# Fitting an Antibody to an Acidic Site on a Lipocalin-like Protein

A surface that mixes carboxylates with nonpolar side chains poses a chemical problem: a binder must cover the nonpolar parts without stranding charged groups away from water or a partner. Here an antibody Fv faced such a site on a bacterial lipocalin-like domain-containing protein. All structures and effects on binding described below came from a structure prediction model, not from laboratory measurement.

Target: MKIPKILTLCLCFVLLFTNTQCDEDDEVSSPCNQIVVIDNNLYDTAESDDFSLVSAEVNDNCLFINVSASGCDGNTWSMVLVDSGSIAESSPEQRFLKFIFSNDESCLAVFSQERSFDLTQLQINDSNEIVLNIDGFPEPLLYVY

Starting antibody: VH: QVQLVQSGGGLVKPGGSLRLSCAASGFTFSNRYMSWIRQAPGKGLEWVSDIGRREDDAEYADFVKGRLTISRDNVKNSMYLHMNSLRVEDTAVYYCARIGIAKHVWGQGTLVTVSA VL: EIVMTQSPGTLSLSPGETATLSCRASQMVLELFLAWYQQRRGQAPRLLIYGASNRATDTPDRFRGSGSGTDFILTISRLEPEDFAVYYCQYRDGNPFTFGQGTKLEIK

Predicted complex (target, then binder):
Amino acid sequence: MKIPKILTLCLCFVLLFTNTQCDEDDEVSSPCNQIVVIDNNLYDTAESDDFSLVSAEVNDNCLFINVSASGCDGNTWSMVLVDSGSIAESSPEQRFLKFIFSNDESCLAVFSQERSFDLTQLQINDSNEIVLNIDGFPEPLLYVY
Amino acid sequence: QVQLVQSGGGLVKPGGSLRLSCAASGFTFSNRYMSWIRQAPGKGLEWVSDIGRREDDAEYADFVKGRLTISRDNVKNSMYLHMNSLRVEDTAVYYCARIGIAKHVWGQGTLVTVSA
Amino acid sequence: EIVMTQSPGTLSLSPGETATLSCRASQMVLELFLAWYQQRRGQAPRLLIYGASNRATDTPDRFRGSGSGTDFILTISRLEPEDFAVYYCQYRDGNPFTFGQGTKLEIK
């Protein structure tokens, strides 16, 4: 199995310092691509174009959503994640979201694209976890912070 | 540090009463659902009661109907299980807990023995 | 009410072997709300797996959860002496929660 040059550089850094130096990527906060839009009216009224969910995963404060659809190159696709603003009282609390995919490409080739969404504005004071119910997704997701 | 510390157990005769206490620290108690779970000697875990954020938001297992009452005091960061008309089959270790999905906190357990 | 049924009731194995524990729900359930607990003798229960397959803090990687719908499995590879304990599955999706009756994993 070959090792890319980036991994080799990280390994050398660890050898000279503590393990936390090779963990620099673990400590580096990567900004997400987009924010979540908190808007009840948009949540209630927005319509999404068809897509296939490839994956959805929460990592740190970002939700990564990978979708596939037919298109020409996928470069003009638009993806918006909308939170209803409603919070169900349960243990843990639950939020309700809608993923809005827009695709104006008319070709028949299949592509996939990934976007990441910053979840920090969804945090609830005095809570360490929330359940994210995303309309049309097969399972809810857990955001731990 | 997040903790649940229990007290108030002991030996009581059938028909008697007891109050179990659960003191919370290290988190905002008033915003959290809290639970009682029990375990009879040599038996499995059994849900007893939940209490929501408000004192009057409580639910109970069928087997405790009308005999056990959960309450909370958000000023004292404490939850209570008021036990009345106790029966021998109520003999168990009683746990208080804060149950989430990835984040759980359990008390150390309090033994209640109901014996003639 | 959702009933969680565990099998076997008792499983006798030796250290180094692999244990397979089953939990069946009485109806379709969501994976996110399915948990596994370990309870060693004389101790409070400890969260082991949450969301059917996610290891809780400090859960060794030899513990693996899987399953969906009504059938869930806990697999414990390379059993260590400290793994001989009682295991419970538990479900709650905002209703009062239920526990399975437990599987005792004992040394053969």

Residues were numbered sequentially along each chain, not by an antibody convention. Each mutant was compared with the baseline, the best design up to that point.

## 1. Heavy-chain N31S and R53K

Heavy-chain N31, in CDR-H1, hydrogen-bonded to target D126, while R53, in CDR-H2, lay against target E89 and formed a salt bridge with it. The two swaps were expected to enhance affinity, and this mutant became the baseline.

S31 kept a hydrogen bond to D126, and K53 paired with target E93 instead. Lysine may have placed its charge better among the glutamates, although neither swap was tested alone.

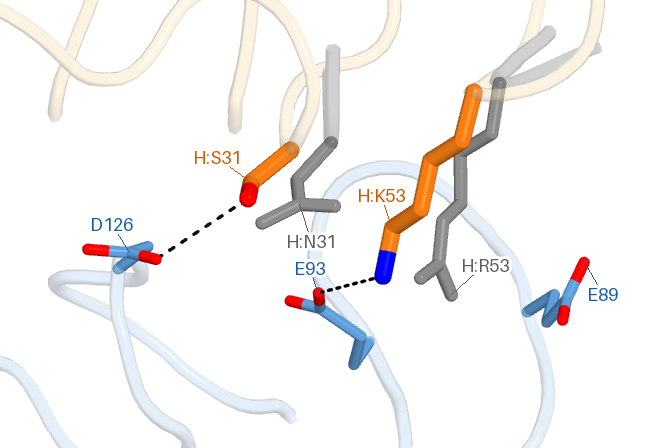
Heavy-chain R53K and N31S are shown with old side chains in gray, new ones in orange, and target E89, E93 and D126 in blue. The close-ups each come from a single predicted structure, whose polar contacts are dashed; the description keeps to bonds found in a majority of the models.

## 2. Heavy-chain G100L and A102S, light-chain E31K

In CDR-H3, heavy-chain G100 only grazed target S91, P92 and E129, and the A102 backbone hydrogen-bonded to E129. Light-chain E31, in CDR-L1, made a backbone hydrogen bond to target E139, with their negative charges close together. The prediction was enhanced affinity, so all three swaps were carried forward.

L100 packed against the residues that glycine had grazed, S102 added a side-chain hydrogen bond to E129, and K31 removed the like-charge pairing. Heavy-chain R32 and K53 also gained salt bridges to target E93 and E89, respectively, while heavy-chain K103 lost some packing. Better filling, hydrogen bonding and charge matching could each have contributed.

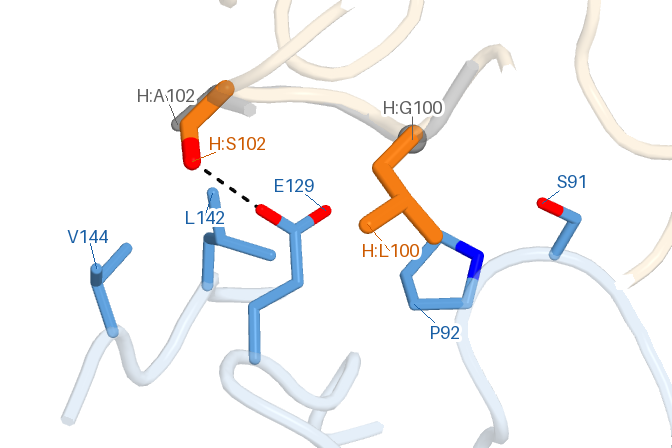
Heavy-chain G100L and A102S appear beside target S91, P92, E129, L142 and V144.

## 3. Heavy-chain K103S, light-chain F33Y

Heavy-chain K103, in CDR-H3, now scarcely reached target E129, whereas light-chain F33, in CDR-L1, rested on target V131 and P140. Swapping both was expected to enhance affinity, making this mutant the baseline.

S103 remained marginal, and Y33 only brushed target Q94, V131 and P140. Light-chain L32 also lost its packing against target L141. These contacts did not explain the gain.

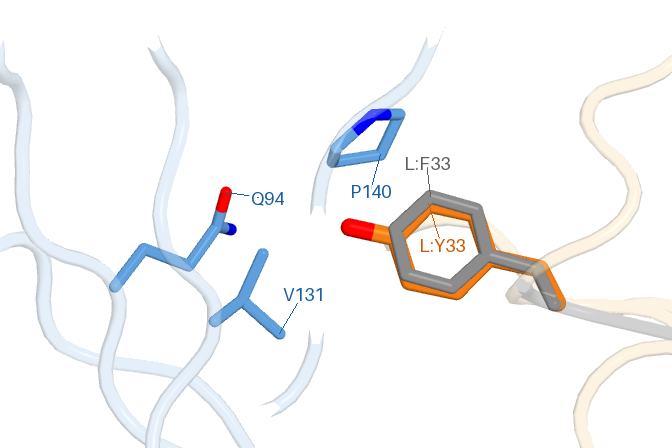
Light-chain F33Y is drawn with target Q94, V131 and P140.

## 4. Heavy-chain I99L, light-chain Y33R

Heavy-chain I99, in CDR-H3, hydrogen-bonded to target S91 through its backbone, and light-chain Y33 lay lightly against target Q94, V131 and P140. Predicted affinity was reduced, and the baseline stood.

L99 preserved the backbone bond, while R33 made only glancing contacts. Arginine may have brought an unpaired charge near nonpolar surface, though the altered branching at heavy-chain 99 could also have mattered.

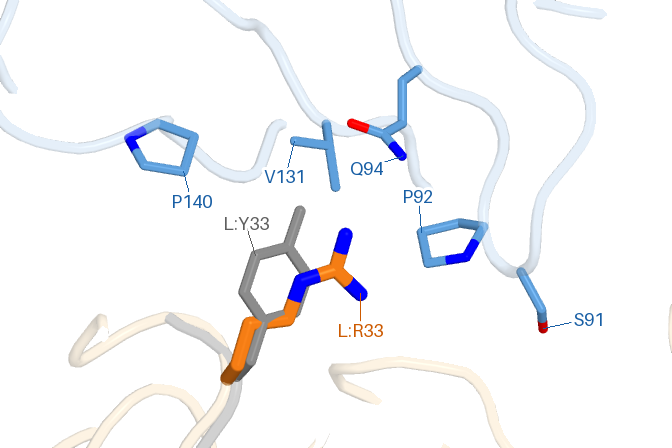
Light-chain Y33R is shown near target S91, P92, Q94, V131 and P140.

## 5. Heavy-chain K53N, light-chain L32Q

Heavy-chain K53 formed salt bridges with target E89 and E93, and light-chain L32, in CDR-L1, covered target V131, P140 and L142. This pair of swaps was expected to reduce affinity sharply and was discarded.

The antibody could not be placed reliably, so its new contacts were unknown. Removing a complementary charge while making a hydrophobic contact polar plausibly weakened two parts of the interface at once.

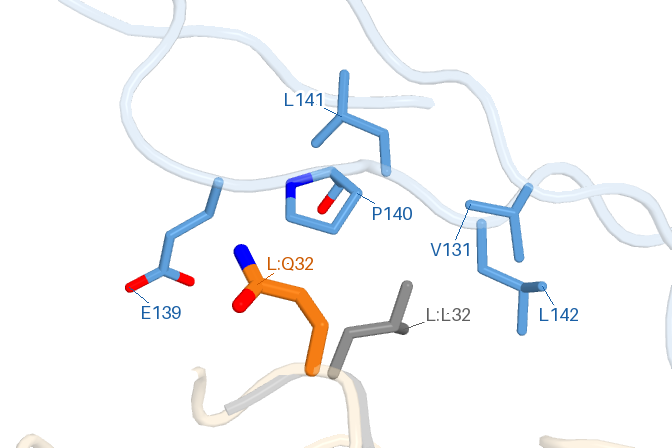
Light-chain L32Q, laid onto the baseline pose, is shown with target V131, E139, P140, L141 and L142.

## 6. Heavy-chain R32D and S103T

Heavy-chain R32, in CDR-H1, formed a salt bridge with target E93, while S103 hardly met target E129. A large reduction in affinity was predicted, and neither swap was kept.

D32 had no stable contact, and heavy-chain K53 lost its bridge to target E89. A hydrogen bond from T103 to target N128 and a bridge from heavy-chain R54 to E89 did not compensate. The likeliest cause was the placement of a carboxylate beside acidic target loops.

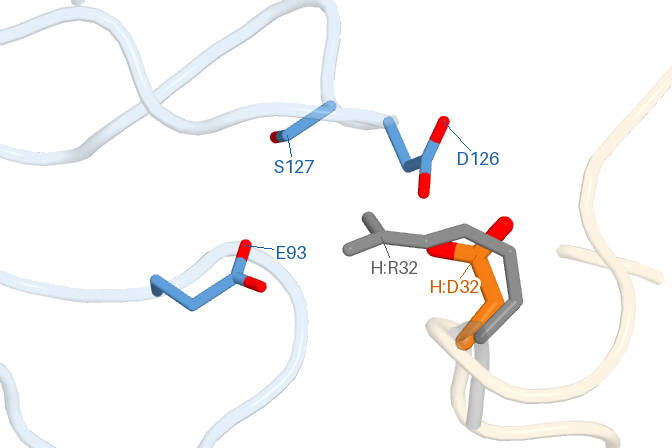
Heavy-chain R32D appears with target E93, D126 and S127.

## 7. Heavy-chain T28K, Y33I and K53Y

In CDR-H1, heavy-chain T28 touched and hydrogen-bonded to target D126, while Y33 lay along target E89, S90 and S91 and bonded to the E89 backbone. K53 bridged target E89 and E93. Expected affinity was about unchanged, so the baseline was retained.

K28 formed a salt bridge with D126, and I33 kept only the serine contacts. Y53 packed against E89 and hydrogen-bonded to E93, while heavy-chain R54 picked up a bridge to E89. Gains and losses may have cancelled.

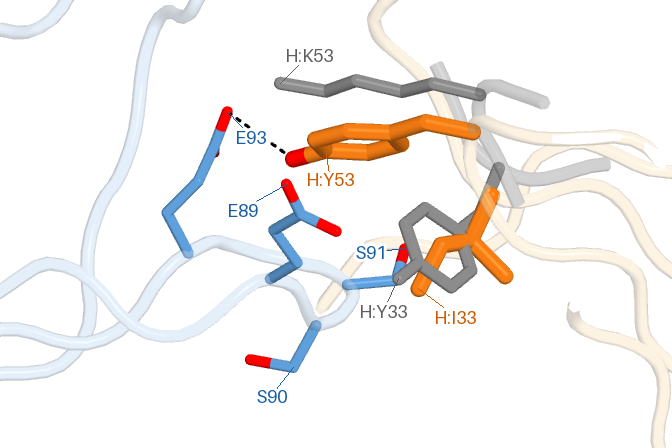
Heavy-chain Y33I and K53Y are drawn beside target E89, S90, S91 and E93.

## 8. Heavy-chain S31T, light-chain Y50N

Heavy-chain S31 hydrogen-bonded to the backbone of target D126, and the light-chain framework residue Y50 leaned on target L142. The swaps made little difference to predicted affinity and were not adopted.

T31 only skimmed target E93 and D126, N50 made no lasting contact, and heavy-chain K53 lost its bridge to E93. These interactions therefore appeared dispensable in this setting.

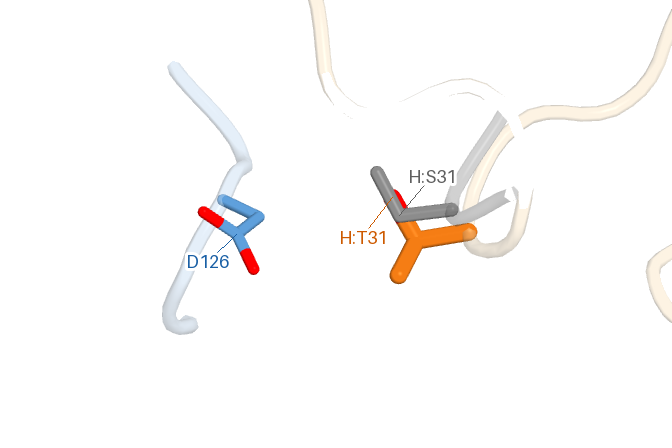
Heavy-chain S31T is shown next to target D126.

## 9. Heavy-chain S31N, light-chain R92N

Heavy-chain S31 bonded to the target D126 backbone, while light-chain R92, in CDR-L3, just reached target S91. Affinity was expected to stay much the same, and the baseline remained.

The restored N31 hydrogen-bonded to D126, and N92 had no consistent partner. Either small polar residue seemed adequate at heavy-chain 31, and the arginine had little contact to lose.

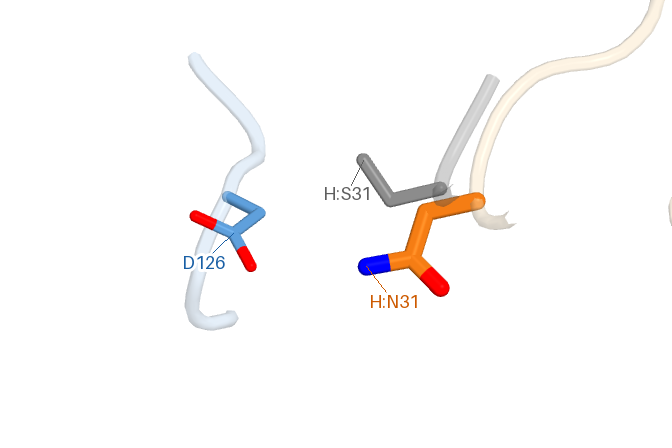
Heavy-chain S31N is drawn with target D126.

## 10. Heavy-chain T28N and L100K, light-chain K31L

Heavy-chain T28 bonded to target D126, L100 nestled against target S91, P92 and E129, and light-chain K31 rested on target E139. Together the swaps were expected to reduce affinity greatly, and they were dropped.

N28 and L31 kept their partners. K100 touched E129 and hydrogen-bonded to target N128 but no longer packed against S91 or P92, and heavy-chain I99 lost its backbone bond to S91. Disruption at that target loop was a likely cause, possibly compounded by losing the positive charge near E139.

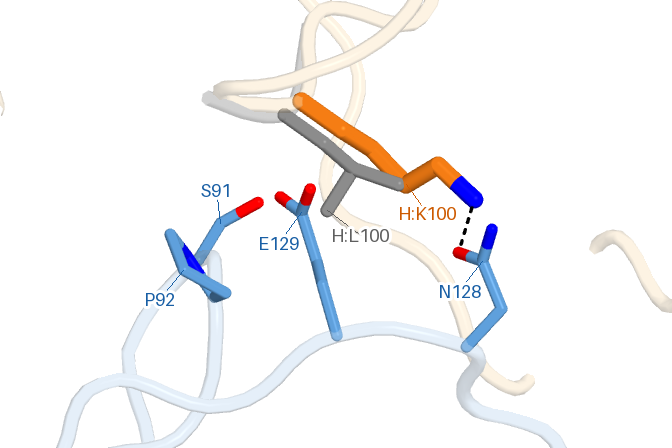
Heavy-chain L100K appears among target S91, P92, N128 and E129.

## 11. Heavy-chain T28Q, K53G and I101L

Heavy-chain T28 bonded to target D126, and K53 paired with target E89 and E93. I101, in CDR-H3, contacted target P92 and L142 and made a backbone bond to target E129. The mutant had reduced predicted affinity and was set aside.

L101 reproduced the isoleucine contacts, but Q28 lost the hydrogen bond and G53 lost both bridges. Heavy-chain D57 also lay close to the like-charged E89. These polar changes seemed the more likely explanation.

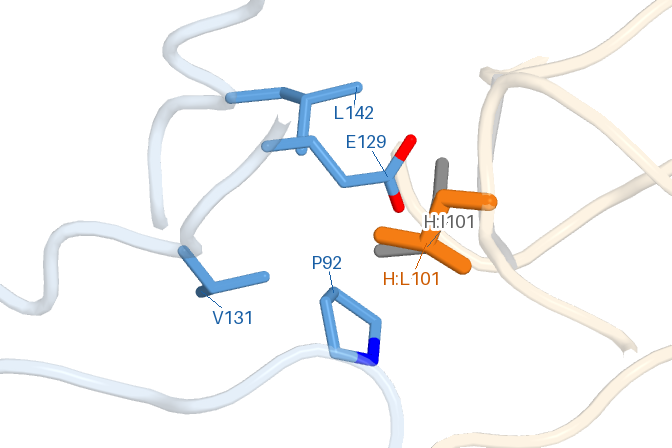
Heavy-chain I101L is shown with target P92, E129, V131 and L142.

## 12. Heavy-chain I99L and I101R, light-chain L32F

The heavy-chain I99 backbone bonded to target S91. Between them, heavy-chain I101 and light-chain L32 covered target P92, V131, P140 and L142. Expected affinity fell steeply, leaving the baseline in place.

No dependable binding geometry emerged. A charged arginine and a bulkier phenylalanine might both have fitted this nonpolar patch poorly, but the three effects could not be separated.

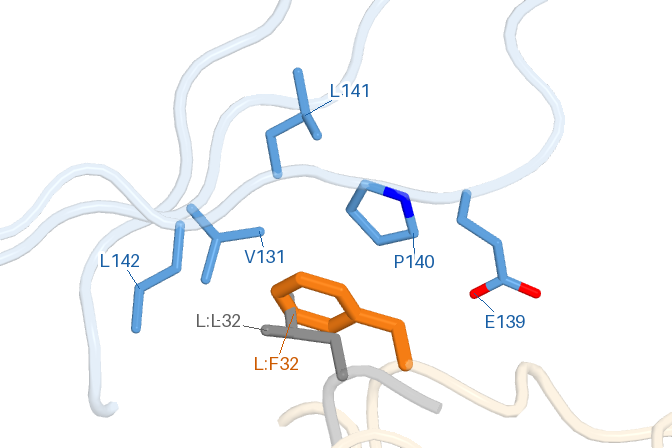
Light-chain L32F is drawn near target V131, E139, P140, L141 and L142.

## 13. Heavy-chain I99P and S102T

Heavy-chain I99 bonded to target S91 through its backbone, and S102 bonded to target E129 through both backbone and hydroxyl. The swaps were predicted to leave affinity essentially unaltered and were not carried forward.

P99 kept the backbone bond, and T102 kept both bonds while adding packing against E129. Small contacts shifted elsewhere. Retaining the hydrogen-bonding groups probably explained the tolerance.

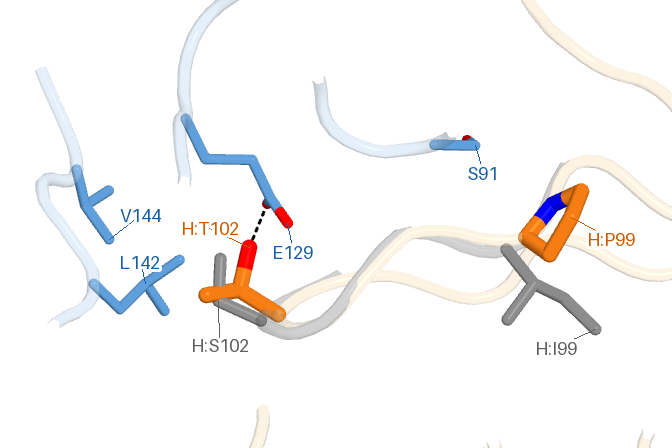
Heavy-chain S102T and I99P appear with target S91, E129, L142 and V144.

## 14. Heavy-chain I99A and L100S, light-chain L30V

Heavy-chain I99 made its backbone bond to target S91, L100 lay against target S91, P92 and E129, and light-chain L30, in CDR-L1, touched target P140. Shrinking all three was expected to reduce affinity severely, and the mutant was rejected.

A99 and V30 preserved their contacts, but S100 traded its packing for a hydrogen bond to E129, and heavy-chain R32 lost its bridge to target E93. As with L100K, the result suggested that a polar contact could not replace leucine's nonpolar bulk.

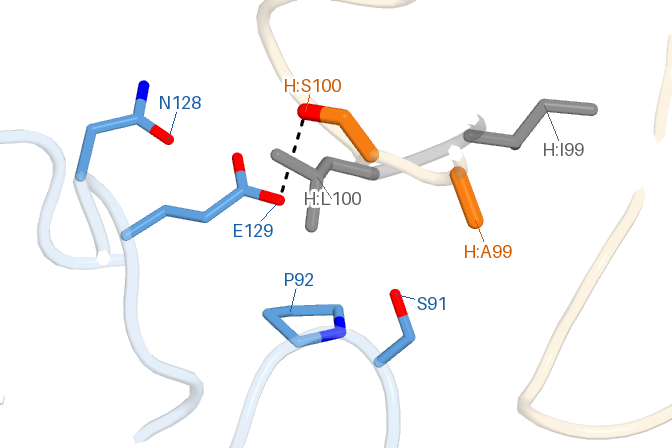
Heavy-chain L100S and I99A are shown beside target S91, P92, N128 and E129.

## What the target wanted

The best design was mutant 3, carrying heavy-chain N31S, R53K, G100L, A102S and K103S with light-chain E31K and F33Y. Its interface was confidently modelled, and these swaps were expected to enhance affinity greatly over the starting antibody.

Final antibody: VH: QVQLVQSGGGLVKPGGSLRLSCAASGFTFSSRYMSWIRQAPGKGLEWVSDIGKREDDAEYADFVKGRLTISRDNVKNSMYLHMNSLRVEDTAVYYCARILISSHVWGQGTLVTVSA VL: EIVMTQSPGTLSLSPGETATLSCRASQMVLKLYLAWYQQRRGQAPRLLIYGASNRATDTPDRFRGSGSGTDFILTISRLEPEDFAVYYCQYRDGNPFTFGQGTKLEIK

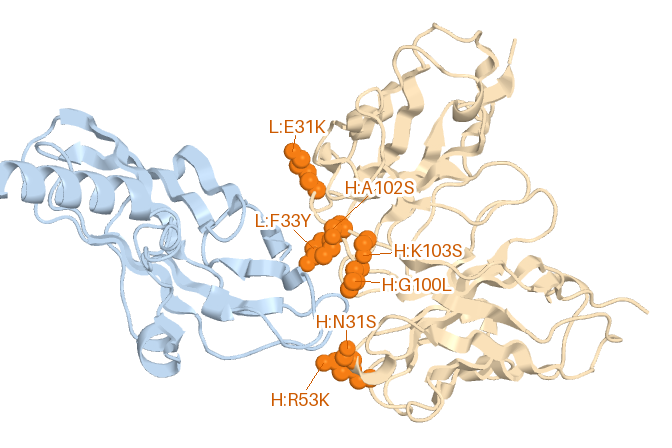
The whole final complex is shown with the target in pale blue, the antibody in pale orange, and side chains that differ from the start as orange spheres.

Because swaps came in groups, preferences at single positions remained inferences. The predictions favored aliphatic side chains at heavy-chain 100 and 101 and light-chain 32, covering target P92, V131, P140 and L142. Around these, they favored positive charge at heavy-chain 32 and 53, facing target E93 and E89, and at light-chain 31, near target E139. Tyrosine was tolerated at heavy-chain 53 when other salt bridges formed. A small hydroxyl-bearing residue suited heavy-chain 102 beside target E129, while heavy-chain 31 and light-chain 50 and 92 allowed some variation.

The predictions disfavored designs that placed carboxylates beside the acidic loops, put asparagine or glycine at heavy-chain 53, or replaced the central aliphatic residues with polar or charged ones. Even on this acidic target, positive charge appeared useful only where it met a carboxylate without displacing nonpolar packing.